Interviewer: The target is a bacterial peptidase, possibly one domain of it, and the binder is a nanobody; residues are numbered sequentially along each chain shown.

Target: MNPMLVSRFRRILALLESAETLEDMNLPGLCLHQLKGNRRGTWAVKVSGNWHVTFRLKEGDIIDVDYEDYH

Starting nanobody: QVQLQESGGGLVQAGGSLRLTCALSERTSDFSALGWFRQPPGKEREFVASLTPIVDFTHYTDSVKGRFTISRDNAENTLYLQMNSLKTEDTAVYYCAASRRISFRREGQYDYWGQGTQVTVSS

The two are predicted to dock like this:
């Protein structure tokens, strides 16, 4: 993973760790959105290209954080 | 079968240092989260530190920031906790933990656990 991508990923993880609400992840350039269909309730932010960090919100906590490539 | 085993605990004087080692049965990069937790005498187990291997993102509970460092050696299948400037309130059984999901401070998100190693800090 190139250094700029690593830096962006680390910033996203830091935001996820400190987030208290979904709105805390709704920042310019992150492209916060909810996934469709059977993945409703899962949210995503853009890392680079098709790569996203996905997560869920449960009782005020960010859970089920993963790193995915959207093809 | 995933196995974790802590070592390096013991008795140390306040202000001293100790390095805990967690031997894993597979590479640290096979996990999405590695963590250290501790159970002080008569208290519930509490979060100490976590590491997200994909980018080596680290997070610490406030009471250990600047004193403790979580790290790993993927080639040796090992997770570490370097503990400096130890205080009597750091006395606890320390546990290493791992998950295949990205996880931080919540122990319920960690699926694999070691047996624990005792750290006792005397004044």
């Amino acid at each position: 993973m190139n250094p700029m991508l690593v830096s962006r990923f680390r910033r996203i993880l830091a935001l996820l760790e400190s987030a208290e609400t979904l709105e805390d992840m709704n920042l310019p350039g992150l492209c916060l959105h909810q996934l469709k269909g059977n993945r409703r309730g899962t949210w995503a932010v853009k890392v680079s290209g098709n790569w996203h960090v996905t997560f869920r919100l449960k009782e005020g906590d960010i859970i089920d954080v993963d790193y995915e490539d959207y093809h | 079968q995933v196995q974790l085993q802590e070592s390096g605990g013991g008795l140390v004087q306040a202000g001293g240092s100790l390095r805990l080692t967690c031997a894993l049965s597979e590479r640290t990069s096979d996990f999405s989260a590695l963590g250290w937790f501790r159970q002080p005498p008569g208290k519930e187990r509490e979060f100490v530190a976590s590491l997200t291997p994909i980018v080596d993102f680290t997070h610490y509970t406030d009471s250990v920031k600047g004193r403790f460092t979580i790290s790993r050696d993927n080639a040796e299948n090992t997770l570490y906790l370097q503990m400096n400037s130890l205080k009597t309130e750091d006395t606890a059984v320390y546990y290493c933990a791992a998950s295949r999901r990205i996880s931080f401070r919540r122990e319920g998100q960690y699926d694999y656990w070691g047996q624990g190693t005792q750290v006792t800090v005397s004044s």

No laboratory binding measurements stand behind anything said here: structures and outcomes alike are computed.

Interviewer: The first round makes two changes: methionine in place of His59 in CDR2, the second binding loop, and threonine in place of Arg105 in CDR3, the third. What happens?

Designer: The pair ranks worse than the parent sequence, which stays as it is. In the parent, His59 hydrogen-bonds to the target's Glu17, and Arg105 forms salt bridges with the target's Glu17 and Asp61. With both replaced, the model no longer places either residue confidently. A likely reason is that neither newcomer carries a positive charge to answer those acids.

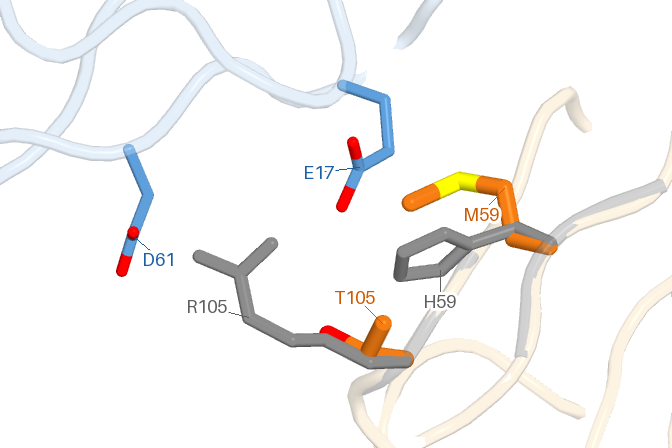
Threonine in place of Arg105 and methionine in place of His59, laid onto the parent pose near target Glu17 and Asp61; old side chains are gray, new ones orange, target residues blue. Here and below, any dashes link polar atoms that lie close in one sampled model; a bond that most other predictions lack is treated as absent in the text.

Interviewer: The next round puts glutamate in place of Phe57 in CDR2 and tyrosine in place of Arg106 in CDR3. How does it fare?

Designer: Far worse, by prediction, so the parent sequence is kept. Phe57 packs against the target's Leu13 and Ala14, while Arg106 makes a salt bridge with the target's Asp61. Neither replacement has a reliable modelled position. Glutamate probably suits that greasy patch badly because it is charged, but the round can't separate its effect from the loss of Arg106.

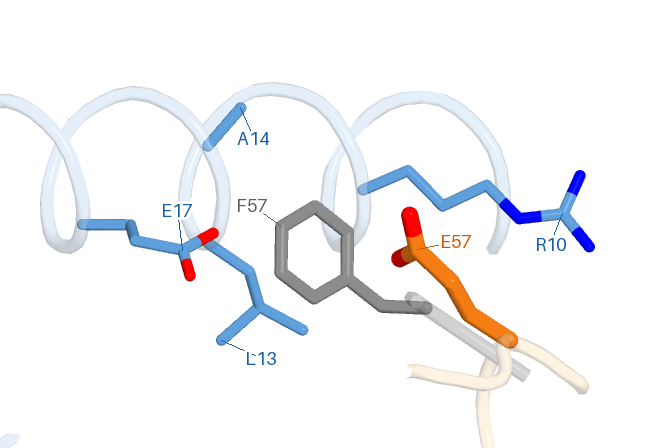
Glutamate in place of Phe57, with target residues Arg10, Leu13, Ala14 and Glu17.

Interviewer: Now a single change in CDR3: phenylalanine in place of Arg101. What does that do?

Designer: It is a better predicted binder and becomes the new parent sequence. Arg101 holds a salt bridge with the target's Asp64. Phe101 gives that up and packs on Asp64 and the neighbouring Val65 instead, while Arg106 loses its packing on Asp61. The gain plausibly comes from the nonpolar ring covering Val65, which a charged arginine is less suited to do.

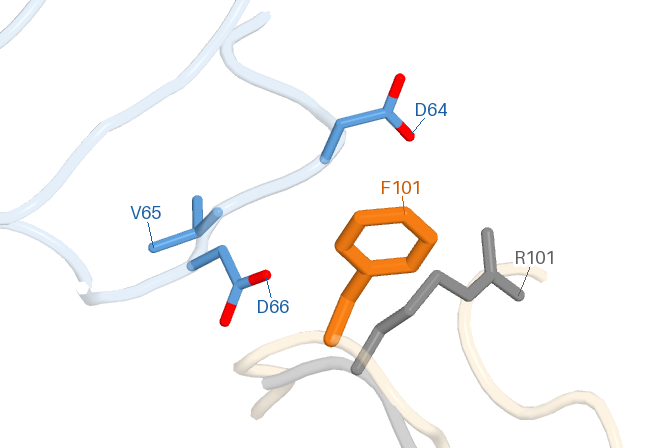
Phenylalanine in place of Arg101, with target residues Asp64, Val65 and Asp66.

Interviewer: With Phe101 in place, two CDR2 changes come together: serine in place of Thr52 and leucine in place of Phe57. The result?

Designer: The double change ranks far worse, and the parent sequence stands. Thr52 packs on the target's Leu13; Phe57 packs on Arg10, Leu13 and Ala14. The model settles on no dependable contacts for the replacements. Leucine is still nonpolar, so greasiness alone may not be enough at 57; the missing aromatic ring is a possible cause, though the serine could share the blame.

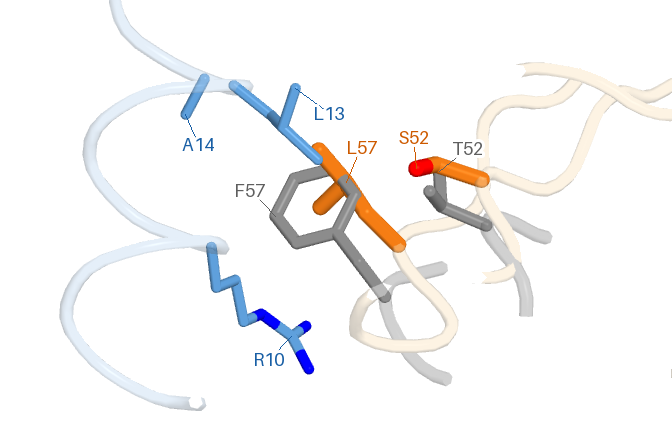
Leucine in place of Phe57 and serine in place of Thr52, with target residues Arg10, Leu13 and Ala14.

Interviewer: The same two positions again: leucine in place of Thr52 and tyrosine in place of Phe57. Where does this land?

Designer: It ranks worse than the parent sequence, so neither change is carried forward. Yet the contacts look healthy. Leu52 still packs on the target's Leu13, and Tyr57 keeps Arg10, Leu13 and Ala14 while adding a hydrogen bond to Glu17. Elsewhere, Arg106 regains packing on Asp61 and Phe101 loses its packing on Asp64. That last loss may matter, but the contacts don't settle the question.

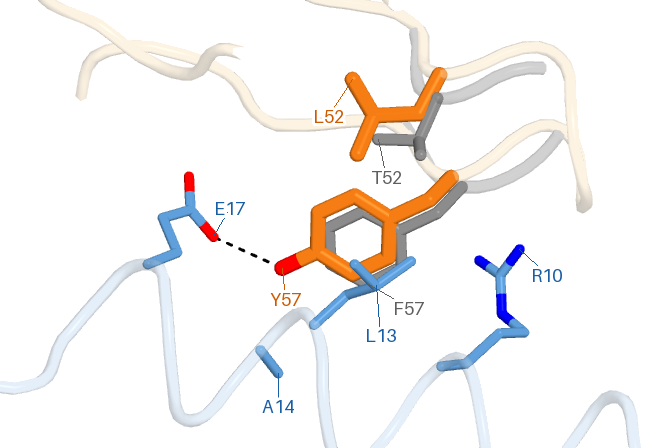
Tyrosine in place of Phe57 and leucine in place of Thr52, with target residues Arg10, Leu13, Ala14 and Glu17.

Interviewer: This round has tyrosine in place of Thr52 in CDR2 and lysine in place of Arg105 in CDR3. What is the outcome?

Designer: Far worse in the ranking; the parent sequence remains. Thr52 normally packs on the target's Leu13, and Arg105 forms a salt bridge with Glu17. Both contacts drop out of the confident prediction. Lysine keeps the positive charge, so lost charge can't be the explanation. Tyrosine's much greater bulk at 52 is one candidate, but the two changes are not separated.

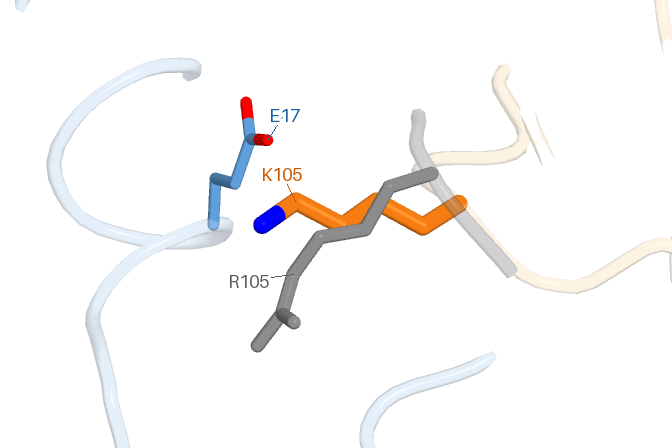
Lysine in place of Arg105, with target residue Glu17.

Interviewer: Next, isoleucine in place of Phe57 in CDR2, together with glycine in place of Phe104 in CDR3. How does the pair do?

Designer: It is a far poorer predicted binder, and the parent sequence holds. Two aromatic residues go at once: Phe57, on the target's Arg10, Leu13 and Ala14, and Phe104, on Leu13, Leu16 and Glu17. No trustworthy placement replaces them. Glycine has no side chain to cover the leucines, which probably costs packing, though isoleucine's share is unknown.

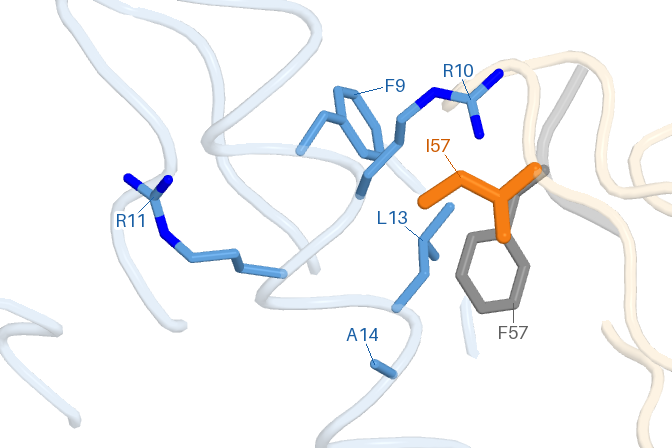
Isoleucine in place of Phe57, laid onto the parent pose, with target residues Phe9, Arg10, Arg11, Leu13 and Ala14.

Interviewer: Now glycine in place of Ser32 in CDR1, the first binding loop, and aspartate in place of Ile102 in CDR3. What do the predictions say?

Designer: They put it far below the parent sequence, which is retained. Ser32 only grazes the target's Asp66 and Tyr67. Ile102 does much more: it packs on Leu13, Val65, Asp66 and Tyr67, and its backbone hydrogen-bonds with that of Val65. The variant's contacts can't be modelled with confidence. Aspartate is a likely misfit, bringing negative charge to a largely nonpolar spot beside the target's own Asp66.

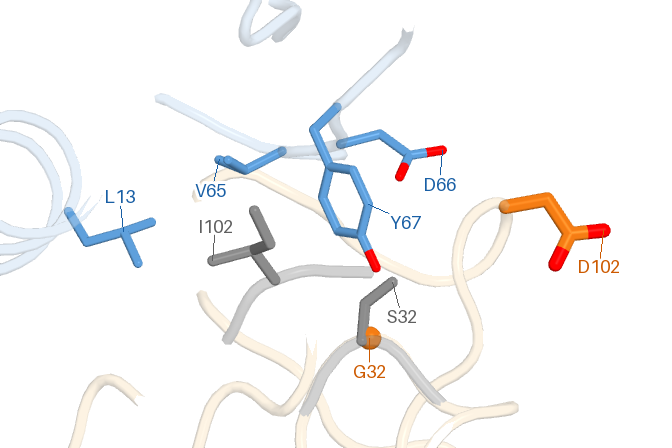
Aspartate in place of Ile102 and glycine in place of Ser32, laid onto the parent pose, with target residues Leu13, Val65, Asp66 and Tyr67.

Interviewer: Tyrosine in place of Phe57 returns, this time with asparagine in place of Arg106 in CDR3. Does the partner matter?

Designer: This pair ranks better, and both changes enter the parent sequence. Tyr57 again packs on the target's Arg10, Leu13 and Ala14 and hydrogen-bonds to Glu17. Arg106 has only a glancing touch on Asp61 by now, and Asn106 makes no steady contact. Ile102 loses its packing on Asp66. Tyrosine's hydroxyl, which adds a polar contact without giving up the ring, may be what helps, but asparagine's part is not isolated.

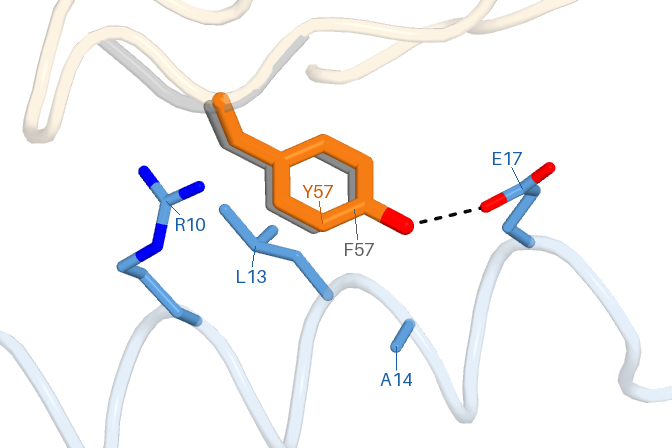
Tyrosine in place of Phe57, with target residues Arg10, Leu13, Ala14 and Glu17.

Interviewer: Two CDR3 changes now: aspartate in place of Ile102 and isoleucine in place of Phe104. What follows?

Designer: The ranking falls far below the new parent sequence, so both are dropped. Ile102 packs on the target's Leu13 and Val65, with a backbone-to-backbone hydrogen bond to Val65; Phe104 packs on Leu13, Leu16 and Glu17. Neither set of contacts is confidently predicted in the variant. Charge at 102 is again the likeliest problem, with the smaller side chain at 104 possibly adding to it.

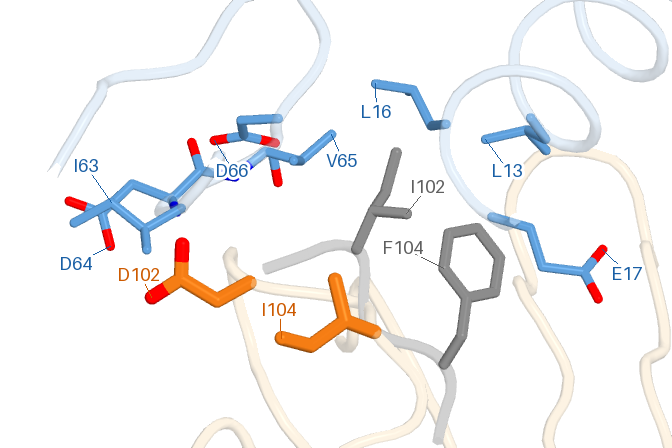
Aspartate in place of Ile102 and isoleucine in place of Phe104, laid onto the parent pose, with target residues Leu13, Leu16, Glu17, Ile63, Asp64, Val65 and Asp66.

Interviewer: Then aspartate in place of Tyr57 in CDR2 and histidine in place of Ile102 in CDR3. The verdict?

Designer: A far poorer predicted binder; the parent sequence is unchanged. Tyr57 gives up its packing on the target's Arg10, Leu13 and Ala14 and its hydrogen bond to Glu17, while Ile102 gives up Leu13 and Val65. The model offers nothing firm in exchange. Both newcomers are more polar than what they replace, which probably suits this nonpolar surface poorly.

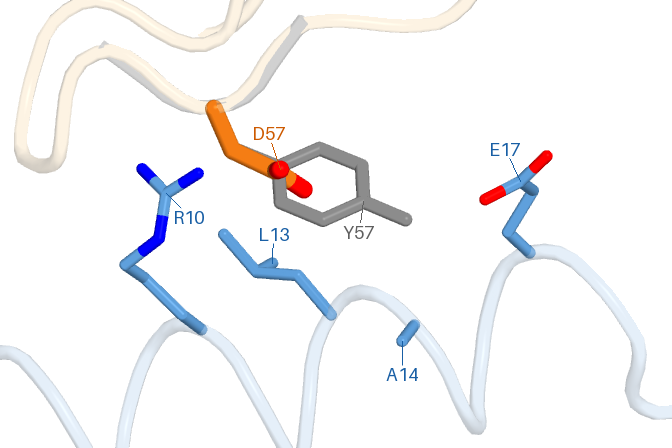
Aspartate in place of Tyr57, laid onto the parent pose, with target residues Arg10, Leu13, Ala14 and Glu17.

Interviewer: A gentler-looking swap at 102 comes next, valine in place of Ile102, along with threonine in place of Phe104. How does that rank?

Designer: Far worse, and the parent sequence stays. The parent's Ile102 contacts with the target's Leu13 and Val65, and Phe104's with Leu13, Leu16 and Glu17, are no longer reliably modelled. Valine is nonpolar like isoleucine, so the heavier loss may well be the aromatic ring at 104. That remains a guess, since valine is never tried alone.

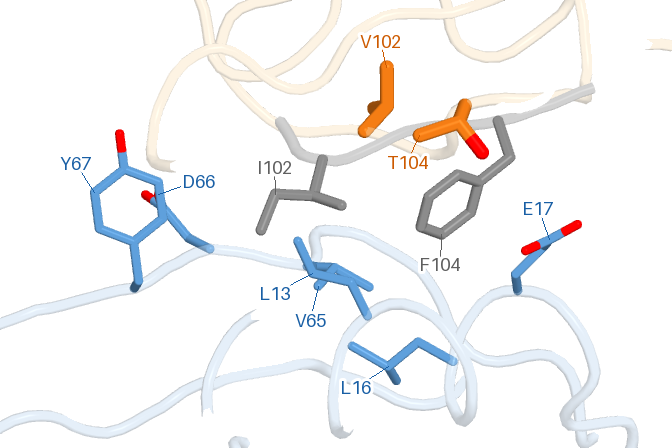
Valine in place of Ile102 and threonine in place of Phe104, laid onto the parent pose, with target residues Leu13, Leu16, Glu17, Val65, Asp66 and Tyr67.

Interviewer: Back in CDR2, proline in place of Asp56 and leucine in place of Tyr57. What is the effect?

Designer: The pair ranks far worse, leaving the parent sequence in place. Asp56 lies lightly against the target's Arg10, whereas Tyr57 packs on Arg10, Leu13 and Ala14 and hydrogen-bonds to Glu17. The variant's interface is not confidently resolved. Leucine can't make tyrosine's side-chain hydrogen bond and has no ring, a plausible cost, but proline may also disturb the loop.

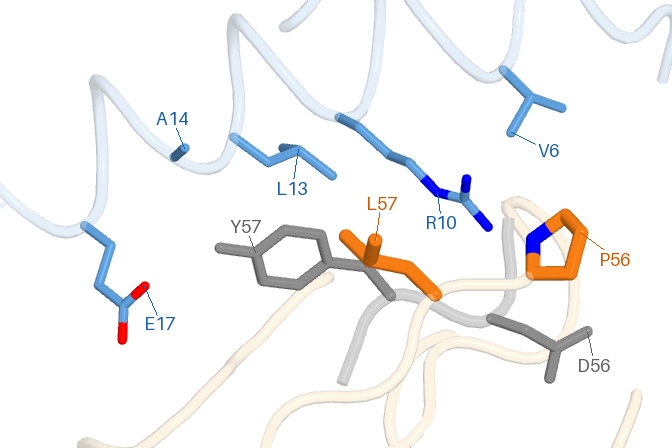
Leucine in place of Tyr57 and proline in place of Asp56, with target residues Val6, Arg10, Leu13, Ala14 and Glu17.

Interviewer: Position 56 alone this time: valine in place of Asp56. Better or worse?

Designer: Worse, so Asp56 is kept. The listed contacts hardly explain it: aspartate and valine both just brush the target's Arg10. One possible reason is charge, since aspartate's negative side chain suits a nearby arginine and valine's neutral one doesn't.

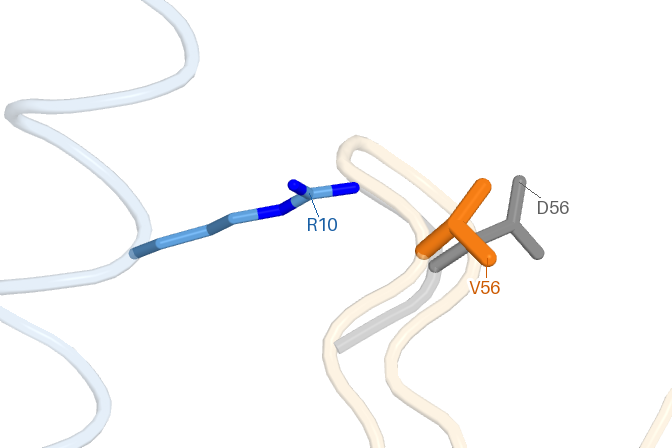
Valine in place of Asp56, with target residue Arg10.

Interviewer: Two residues revert to their starting identities: phenylalanine in place of Tyr57 and arginine in place of Phe101. What does the model give?

Designer: A far poorer predicted binder, and a different pose; the parent sequence survives. Phe57 now packs on the target's Leu13, Glu17 and Val65, without tyrosine's hydrogen bond to Glu17. Phe101's packing on Asp64 and Asp66 disappears, and Arg101 finds no steady partner. Losing the ring at 101 probably contributes, but with the whole pose shifted, the blame can't be divided.

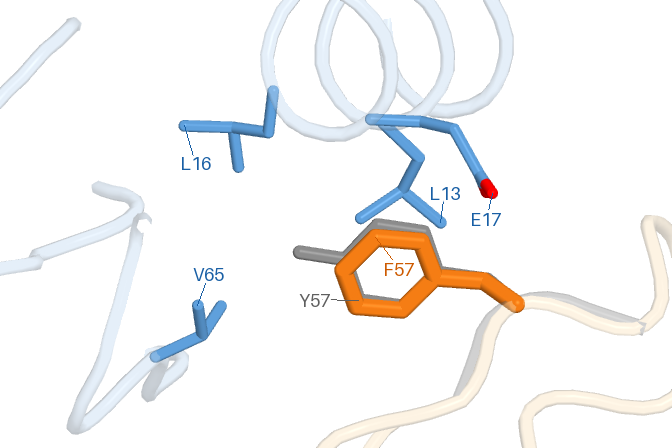
Phenylalanine in place of Tyr57, with the old binder laid onto the new pose, and target residues Leu13, Leu16, Glu17 and Val65.

Interviewer: Position 101 is then changed by itself: histidine in place of Phe101. The outcome?

Designer: It ranks far worse, and here one change bears the whole result. Phe101 packs on the target's Asp64 and Asp66; His101 merely grazes Val65. Tyr57 also loses its hydrogen bond to Glu17, and Phe104 its packing on Leu16, while Arg105 gains a salt bridge with Glu17. Histidine is smaller and more polar, which may be why it covers this edge less well. The parent sequence keeps Phe101.

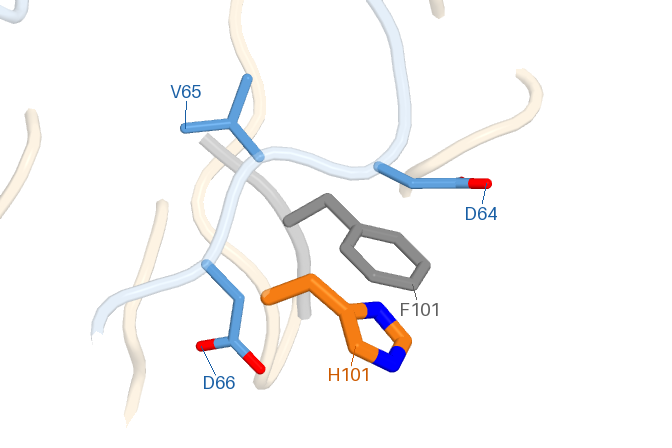
Histidine in place of Phe101, with target residues Asp64, Val65 and Asp66.

Interviewer: Two serines: one in place of Ala33, by CDR1, and one in place of His59 in CDR2. How do they do?

Designer: Together they make a better predicted binder, and both join the parent sequence. Position 33 has no steady contact with the target before or after. Ser59 keeps the hydrogen bond to the target's Glu17 but not histidine's packing on it. The contacts don't show where the gain comes from; they suggest only that a small polar residue is enough at 59.

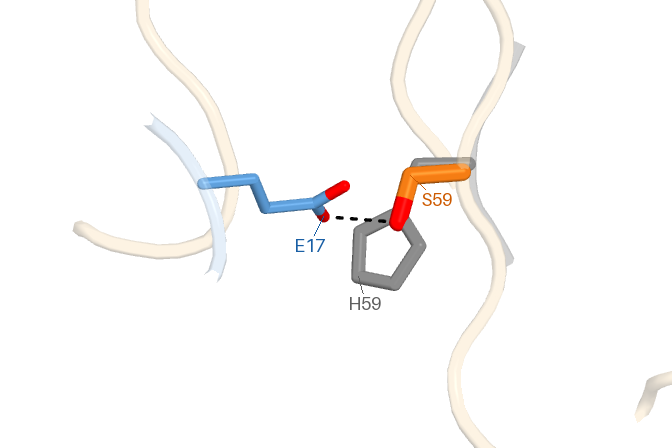
Serine in place of His59, with target residue Glu17.

Interviewer: Which sequence is the overall best?

Designer: This last parent sequence, which ranks far better than the start, with moderate confidence in its modelled interface. It carries Ser33, Tyr57, Ser59, Phe101 and Asn106.

Final nanobody: QVQLQESGGGLVQAGGSLRLTCALSERTSDFSSLGWFRQPPGKEREFVASLTPIVDYTSYTDSVKGRFTISRDNAENTLYLQMNSLKTEDTAVYYCAASRFISFRNEGQYDYWGQGTQVTVSS

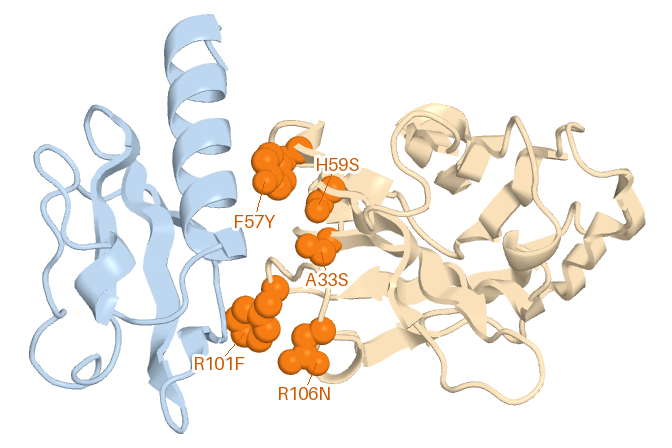
The whole final complex, target pale blue and nanobody pale orange, with side chains that differ from the start shown as orange spheres.

Interviewer: So what does this target want from a binder?

Designer: The predictions favor an aromatic residue at 57, over the target's Arg10, Leu13 and Ala14, with tyrosine also reaching Glu17. Acidic or aliphatic residues there always rank far worse, though always alongside another change. At 101 the evidence is cleaner: phenylalanine beats arginine and histidine in single changes.

Keep Ile102 against Leu13 and Val65, and Phe104 against Leu13 and Leu16. Every replacement tried at either ranks far worse, again only in pairs. Thr52, on Leu13, is best left alone, with the same caveat. Asp56 is favored over valine near Arg10, and position 59 appears to need a polar side chain that can hydrogen-bond to Glu17.

Avoid negative charge on the nonpolar patch around Leu13, and don't trade away the large side chains that cover it. Nor should every salt bridge be treated as precious: giving up the one at 101 for an aromatic ring is predicted to help.